Client: How does this antibody Fv sit on its target, the ferric uptake regulation protein from Rhodobacterales?

Target: MTNTAFHAHDHNACIADALSAADAYCAANKLQFTPVRRRVLEILLEKHRALGAYDILSDLDAEGFGSQPPVVYRALDFLVSHGFVHKIEQLNAYTACTHPGADHVPAFLICRECGAVEEATAQPMQGALGRAAREAGFTIERAVIEAQGLCPKCREVAA

Starting design: VH: QVQLVQSEAEVKKPGSSVKVSCKASGGSFDSFAISWVRQAPGQGLEWMGGISPSDGTTNYAQKFQGRVTITADKSTSTAYMELSSLRSEDTAVYYCARSSFSTRSVHSGWLRYWGQGTLVTVSS VL: DIQMTQSPSSLSASVGDRVTITCRASQSTFNEFNWYQQKPGKAPKLLIYAASRLQSGVPSRFSGSGSGTDFTLTISSLQPEDFATYYCQQLGLKTSTFGQGTKVEIK

Co-folded model of the target and the binder:
Amino acid sequence: MTNTAFHAHDHNACIADALSAADAYCAANKLQFTPVRRRVLEILLEKHRALGAYDILSDLDAEGFGSQPPVVYRALDFLVSHGFVHKIEQLNAYTACTHPGADHVPAFLICRECGAVEEATAQPMQGALGRAAREAGFTIERAVIEAQGLCPKCREVAA
Amino acid sequence: QVQLVQSEAEVKKPGSSVKVSCKASGGSFDSFAISWVRQAPGQGLEWMGGISPSDGTTNYAQKFQGRVTITADKSTSTAYMELSSLRSEDTAVYYCARSSFSTRSVHSGWLRYWGQGTLVTVSS
Amino acid sequence: DIQMTQSPSSLSASVGDRVTITCRASQSTFNEFNWYQQKPGKAPKLLIYAASRLQSGVPSRFSGSGSGTDFTLTISSLQPEDFATYYCQQLGLKTSTFGQGTKVEIK
Repeated sequence: MTNTAFHAHDHNACIADALSAADAYCAANKLQFTPVRRRVLEILLEKHRALGAYDILSDLDAEGFGSQPPVVYRALDFLVSHGFVHKIEQLNAYTACTHPGADHVPAFLICRECGAVEEATAQPMQGALGRAAREAGFTIERAVIEAQGLCPKCREVAA
Repeated sequence: QVQLVQSEAEVKKPGSSVKVSCKASGGSFDSFAISWVRQAPGQGLEWMGGISPSDGTTNYAQKFQGRVTITADKSTSTAYMELSSLRSEDTAVYYCARSSFSTRSVHSGWLRYWGQGTLVTVSS
Repeated sequence: DIQMTQSPSSLSASVGDRVTITCRASQSTFNEFNWYQQKPGKAPKLLIYAASRLQSGVPSRFSGSGSGTDFTLTISSLQPEDFATYYCQQLGLKTSTFGQGTKVEIK
């Protein structure tokens, strides 16, 4: 999947596929994909940018879910722990994973102007970091790589 | 470099209105929420409200609901805060402030960039 | 609504002292908590965001900690330029709230 937040795309089909995959994953693993968990994932898939927990809560409240912060944070924890959503620590924000169900170390390219986030297509663990860890006998259990710059659209405007 | 430049100090009579401007430069105006924060002499900071310039969404602190109006003009990269029915306790320095990163929520985020402040004095 | 209690309201300290300022929220903030420094006649300056993340350009002697309802700003070794008023900020559902402030004065 190469069409992301930085490029033109057809998102409706991608969103439907991602939600179907989440449904199938939860069914196969006997997990509860509650209405709030589903809606949080859907919001993140629709927006094409990282959202903070209170941004997500504001959307849920406007849509009549009446959600409270603990419910949203538990939904985010569920989605992150199962690989549907990634937390971007630099932004204290969340984005939908472009490779749901895959075991990987996410690498994020963050536009400092518009806030667009793209998950890198390269596999960071197959490069220098992964090699260094293996040579040291260190097992990486969790990692997130974050890089900040300008996206193509904002770079064109600045030029 | 992001800069927020506010309009000059004003002296107002009770019952009137004041409109403070905040001109942003050095970045994308549309992408970031603008908050308004005031500080009465010798007092702490008080969040008044904010606006998302991209869609005009506003939120106001309950204390100011009905008296404050926050607007943005994308063509001039300027946000405005208007406070009506002024009282002497509205004498304060009024700041505009902006986050480092884009957010749709007008009340959220951390306020990295601040204007210089505008003193509004309300006296009879 | 969320109530904020920042303490102490003021304190006196010497250069080199370890200074601790606390804020308590009436409801959990879920790391939506920031700290600011303000010197007289100046706009506030962001120090800490998301409870514990240091803003770029802020000296490492500043640190934030806490979760849930109790948050702490610590200055590990007070410097002359750190005499100022400090504010916490909590982000609520529709609004945000600043603490009352803590003035750190030279002893």

Consultant: It has no reliably modelled position. All structures and changes in binding here come from prediction, not measurement. Residues are numbered sequentially along each chain, not by an antibody scheme.

Client: What does VH T103S do in CDR-H3?

Consultant: Predicted binding is essentially unchanged, so T103 stays. The swap removes a methyl and keeps the hydroxyl, but neither version is placed well enough to read contacts.

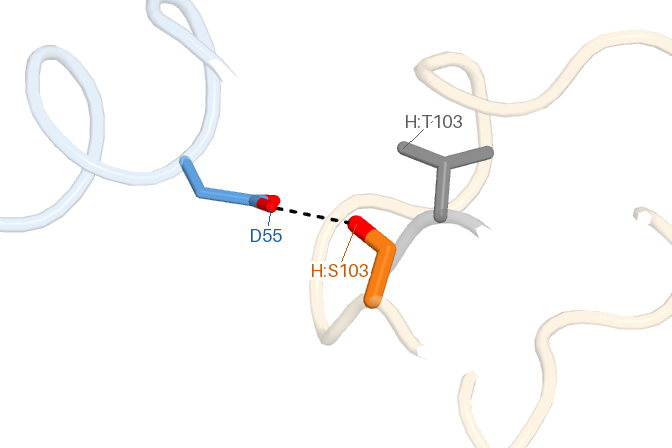
VH T103S near target D55, with the old side chain gray, the new one orange and target residues blue. Throughout, dashed lines are the polar contacts of just the one model drawn; only those that persist from model to model count as bonds in the text.

Client: And VL E32I, in CDR-L1?

Consultant: This mutant is a poorer predicted binder and is dropped. An acid becomes a hydrophobic branch, though without a dependable pose the cause is unclear.

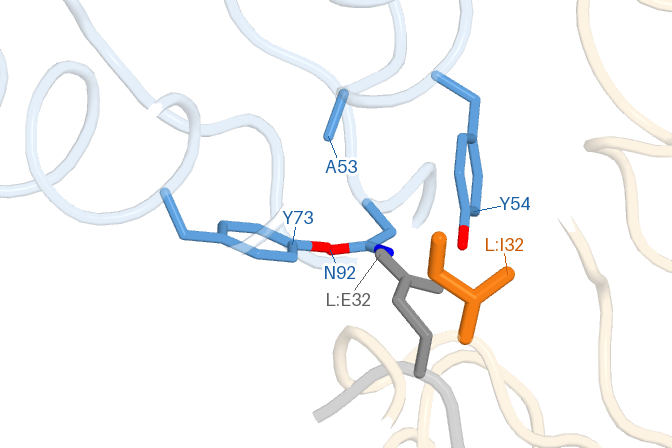
VL E32I with target A53, Y54, Y73 and N92.

Client: What about VH R104Y, in CDR-H3?

Consultant: It is predicted to improve binding and becomes the working design. A credible pose emerges, with the tyrosine against target K47. Removing a positive charge near that lysine may help.

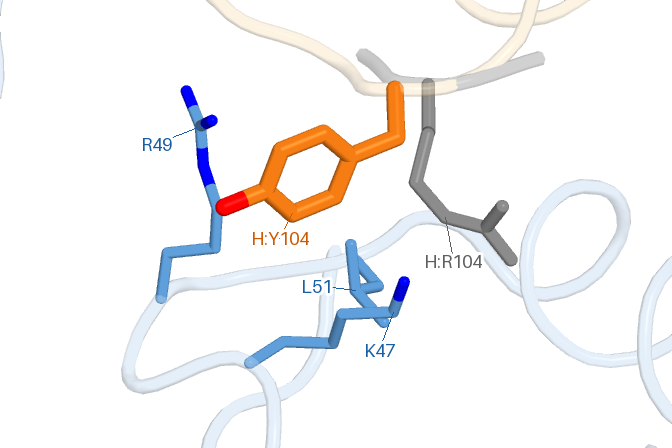
VH R104Y with target K47, R49 and L51, the old binder overlaid on the new pose.

Client: Suppose VH S28R/S102P comes with VL F30K.

Consultant: That is a far better predicted binder, and all three swaps are kept. In CDR-H1, where S28 has no stable contact, R28 hydrogen-bonds through its backbone to target E113 and rests on C154. In CDR-H3, P102 trades the serine's hydrogen bond to target R49 for packing along the loop from R112 to G115. In CDR-L1, F30 lies against target P69, P70 and Y73, whereas K30 keeps Y73 and forms a salt bridge with D77.

The pose also shifts. VH S31 bonds to target E113's backbone, VH F101 meets target A50, and VL T29 bonds to target Y54, while VH R98 and Y113 lose their bonds to the target loop. No single swap can take the credit.

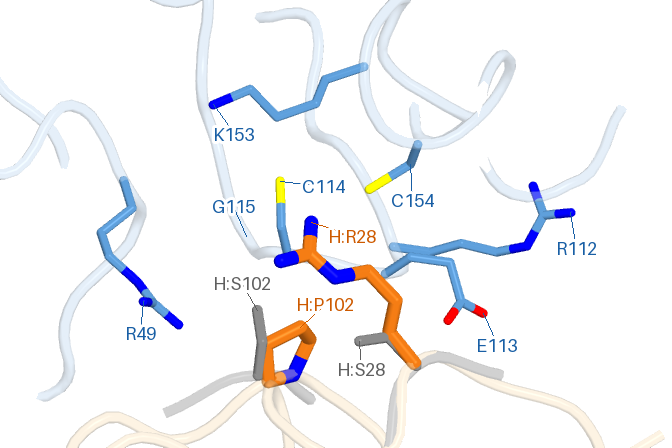
VH S28R/S102P with target R49, R112 to G115 and C154, the old binder overlaid on the new pose.

Client: How does VL G92N fare in CDR-L3?

Consultant: It is predicted to impair binding, so glycine stays. Both residues only graze target Y54. VL T29 loses its bond to that tyrosine, but other contacts form, including VL E32 to target N92, so the contacts leave the decline unexplained.

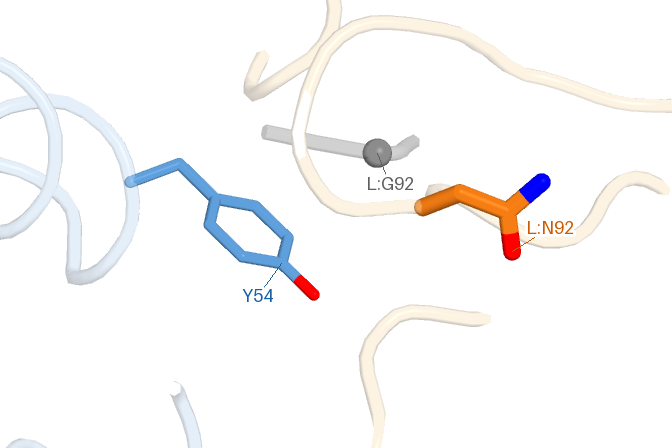
VL G92N beside target Y54.

Client: What of VH F101K with VL L91D/G92V?

Consultant: This mutant is a much poorer predicted binder, with no trustworthy pose, and is discarded. In the working design, VH F101 nestles among target A50, L91, I110 and G115, while both VL residues just brush target Y54. Lysine probably suits that nonpolar patch badly, but the VL swaps could contribute.

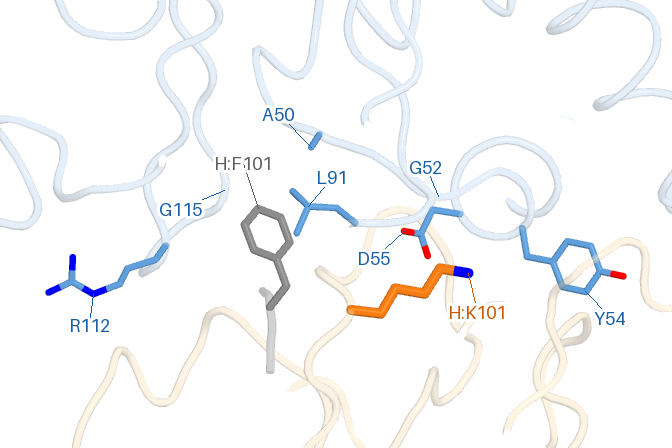
VH F101K overlaid on the earlier pose, with target residues including A50, L91 and G115.

Client: And VH P102W with VL L93I?

Consultant: The pair is predicted to impair binding and is not kept. VH W102 lies on target R49, L51 and C114, giving up proline's contacts with R112, E113 and G115, and VH F101 also leaves target G115. VL I93 retains leucine's contacts with target L57, S58 and S67 and adds D61. Lost loop packing is a plausible cause, though the swaps are not separated.

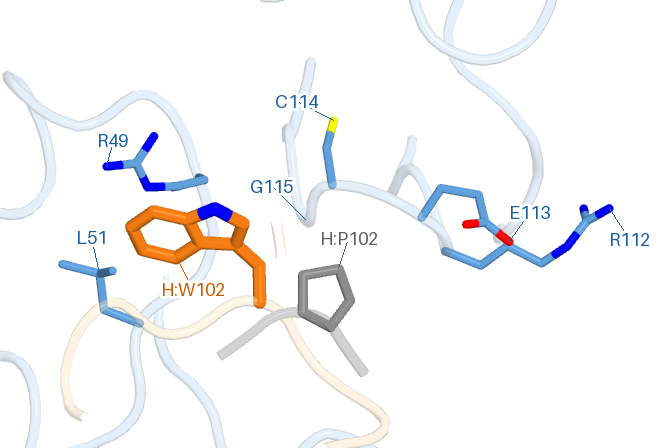
VH P102W with target R49, L51 and R112 to G115.

Client: What happens with VH H107P, in CDR-H3?

Consultant: It gives a better predicted binder, the new working design. Histidine only skims target Y54, and proline makes no lasting contact. Nearby, however, VH Y104 gains packing on target R49 and a backbone hydrogen bond to D55, and VH S105 settles against target Y54, although VL T29 loses its bond there. Proline may restrain the loop in a shape that presents its neighbors well.

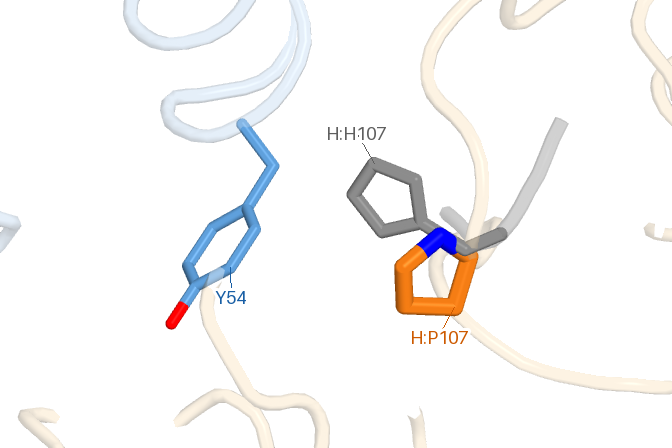
VH H107P near target Y54.

Client: How about VH S31D, in CDR-H1?

Consultant: That swap is predicted to impair binding, so serine remains. S31 hydrogen-bonds to the backbone of target E113, whereas aspartate hardly reaches target R49. VH R28 and F32 lose their hold on target E113 too, despite gains in CDR-H3. Repulsion between the two acids may dislodge CDR-H1.

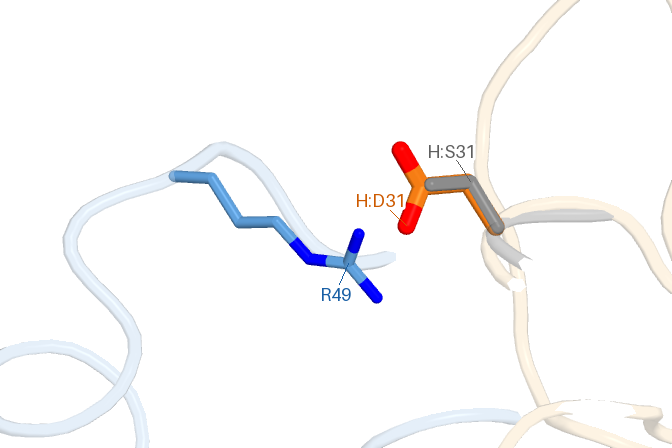
VH S31D with target R49, the old binder overlaid on the new pose.

Client: And VL E32R?

Consultant: It is a far poorer predicted binder and is set aside. E32 lies against target Y54 and hydrogen-bonds to Y73, while the mutant cannot be reliably placed. A longer, positive side chain presumably cannot replace the carboxylate as a hydrogen-bond acceptor.

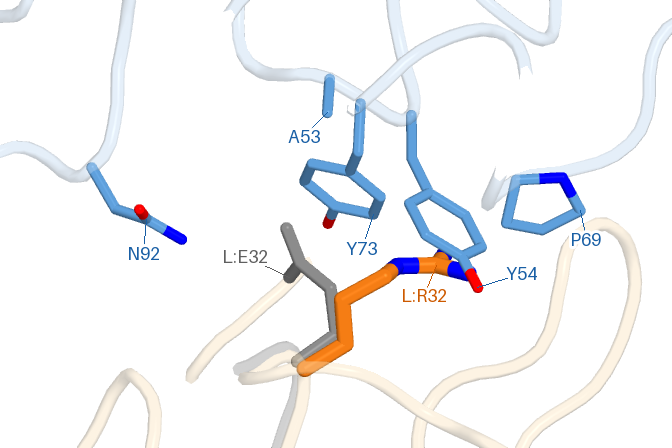
VL E32R overlaid on the earlier pose, with target A53, Y54, P69, Y73 and N92.

Client: What does VH S31W with VL L91F do?

Consultant: Together they are predicted to impair binding sharply, and neither is kept. Beforehand, VH S31 bonds to target E113's backbone, and VL L91 holds target Y54 by packing and a backbone hydrogen bond. Afterward, the pose is uncertain. Either aromatic ring might crowd its site.

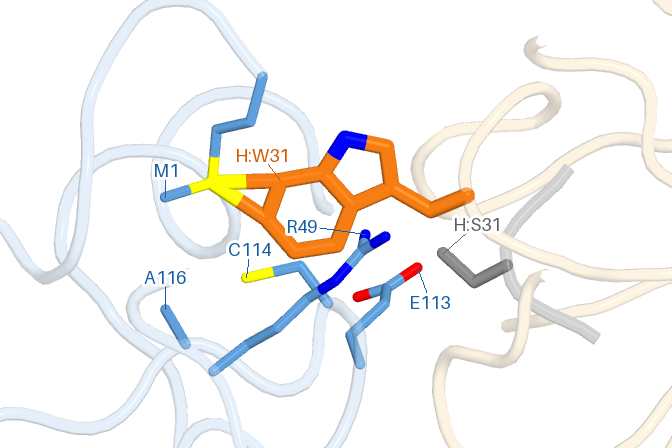
VH S31W with target M1, R49, E113, C114 and A116.

Client: What about VH T103K?

Consultant: This is a much poorer predicted binder, so threonine stays. T103 only lightly touches target R49 and D55, yet the mutant has no dependable pose. Those contacts explain little. Since serine is neutral in the starting design, lysine's length or charge may be the problem.

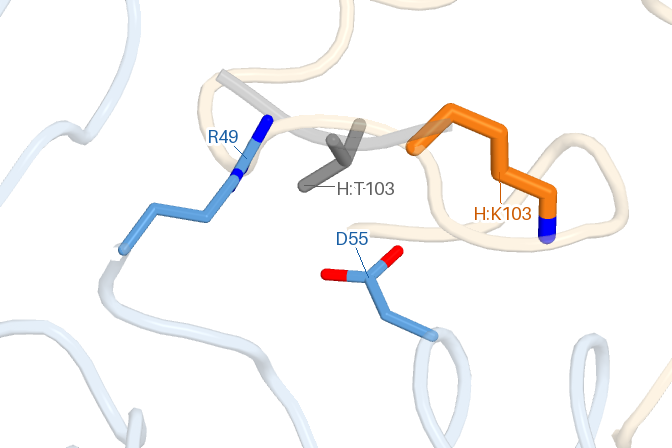
VH T103K overlaid on the earlier pose, with target R49 and D55.

Client: And VH S100G with VL L93A?

Consultant: They are predicted to improve binding, and both join the working design. VH G100 gives up serine's marginal contact with target R112. VL A93 rests on target P69, whereas leucine rests on L57. VH T103 gains a hydrogen bond to target D55, while VH Y104 and W110 lose packing on target R49 and N92, respectively. Smaller residues may let the loops settle, but either swap could be responsible.

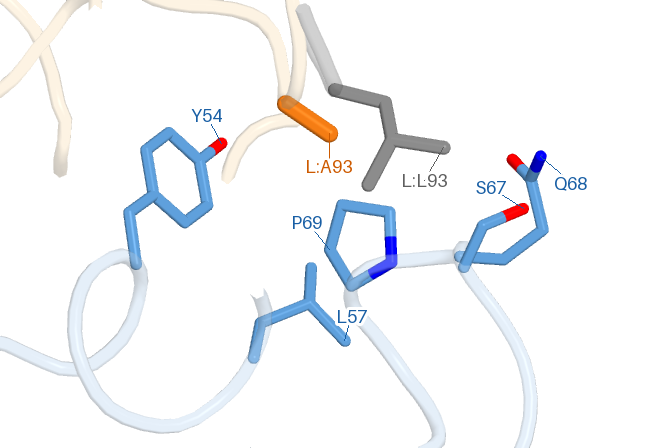
VL L93A with target Y54, L57, S67, Q68 and P69.

Client: How does VH G27D with VL G92P fare?

Consultant: The mutant is a far poorer predicted binder and is dropped. The glycines make only glancing contact, VH G27 with target E113 and VL G92 with target Y54, and without them no clear pose remains. Lost backbone freedom, or an acid near target E113, might explain it.

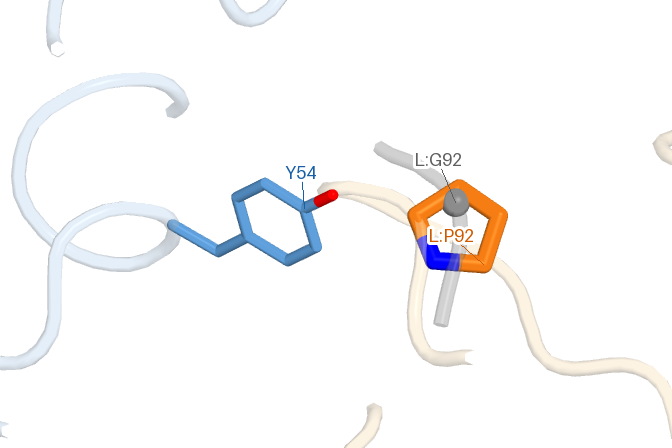
VL G92P overlaid on the earlier pose, beside target Y54.

Client: What does VL E32R do in this working design?

Consultant: Again it is predicted to impair binding severely, so glutamate stays. E32 now hydrogen-bonds to both target Y73 and N92 while lying against Y54, and arginine leaves the pose unresolved. Together with the isoleucine result, this suggests a specific need for glutamate's polar contacts.

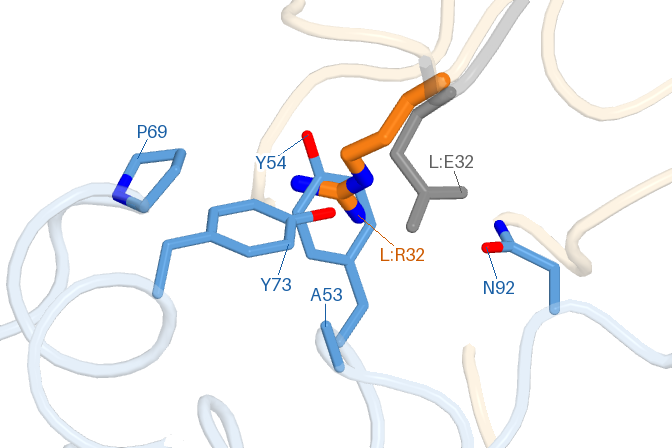
VL E32R overlaid on the preceding pose, with target A53, Y54, P69, Y73 and N92.

Client: Which design is best overall?

Consultant: The one carrying VH S28R/S100G/S102P/R104Y/H107P and VL F30K/L93A. It is a far better predicted binder than the start, with a confidently modelled interface.

Final design: VH: QVQLVQSEAEVKKPGSSVKVSCKASGGRFDSFAISWVRQAPGQGLEWMGGISPSDGTTNYAQKFQGRVTITADKSTSTAYMELSSLRSEDTAVYYCARSGFPTYSVPSGWLRYWGQGTLVTVSS VL: DIQMTQSPSSLSASVGDRVTITCRASQSTKNEFNWYQQKPGKAPKLLIYAASRLQSGVPSRFSGSGSGTDFTLTISSLQPEDFATYYCQQLGAKTSTFGQGTKVEIK

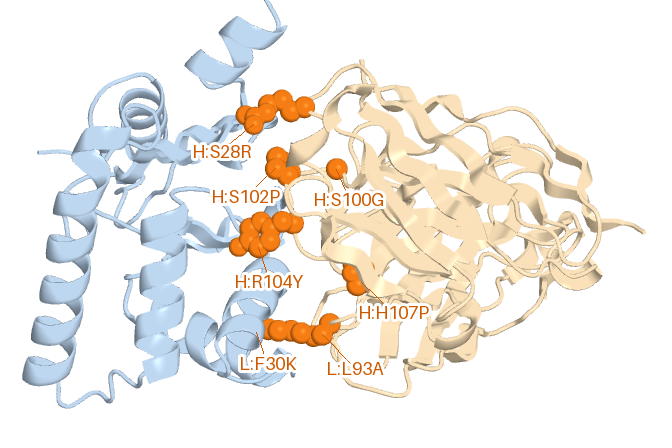
The whole final complex, with the target pale blue, the binder pale orange and side chains that differ from the start as orange spheres.

Client: So what does this target want from a binder?

Consultant: Around the target's loop from R112 to G115, the predictions favor arginine at VH 28, a small hydroxyl at VH 31 and proline at VH 102, with aromatic VH F101 on the adjoining nonpolar patch. Target D55 takes hydrogen bonds from VH T103, Y104 and S105, perhaps supported by VH P107.

On VL, they favor positive K30 opposite target D77, acidic E32 by target Y73 and N92, and leucine at 91 against target Y54, followed by small G92 and A93.

They argue against an acid at VH 31, lysine at VH 103, and replacing VL E32 or G92. Charge at VH 101 and bulky rings at VH 31, VH 102 or VL 91 also look unfavorable, though that evidence comes only from combined swaps.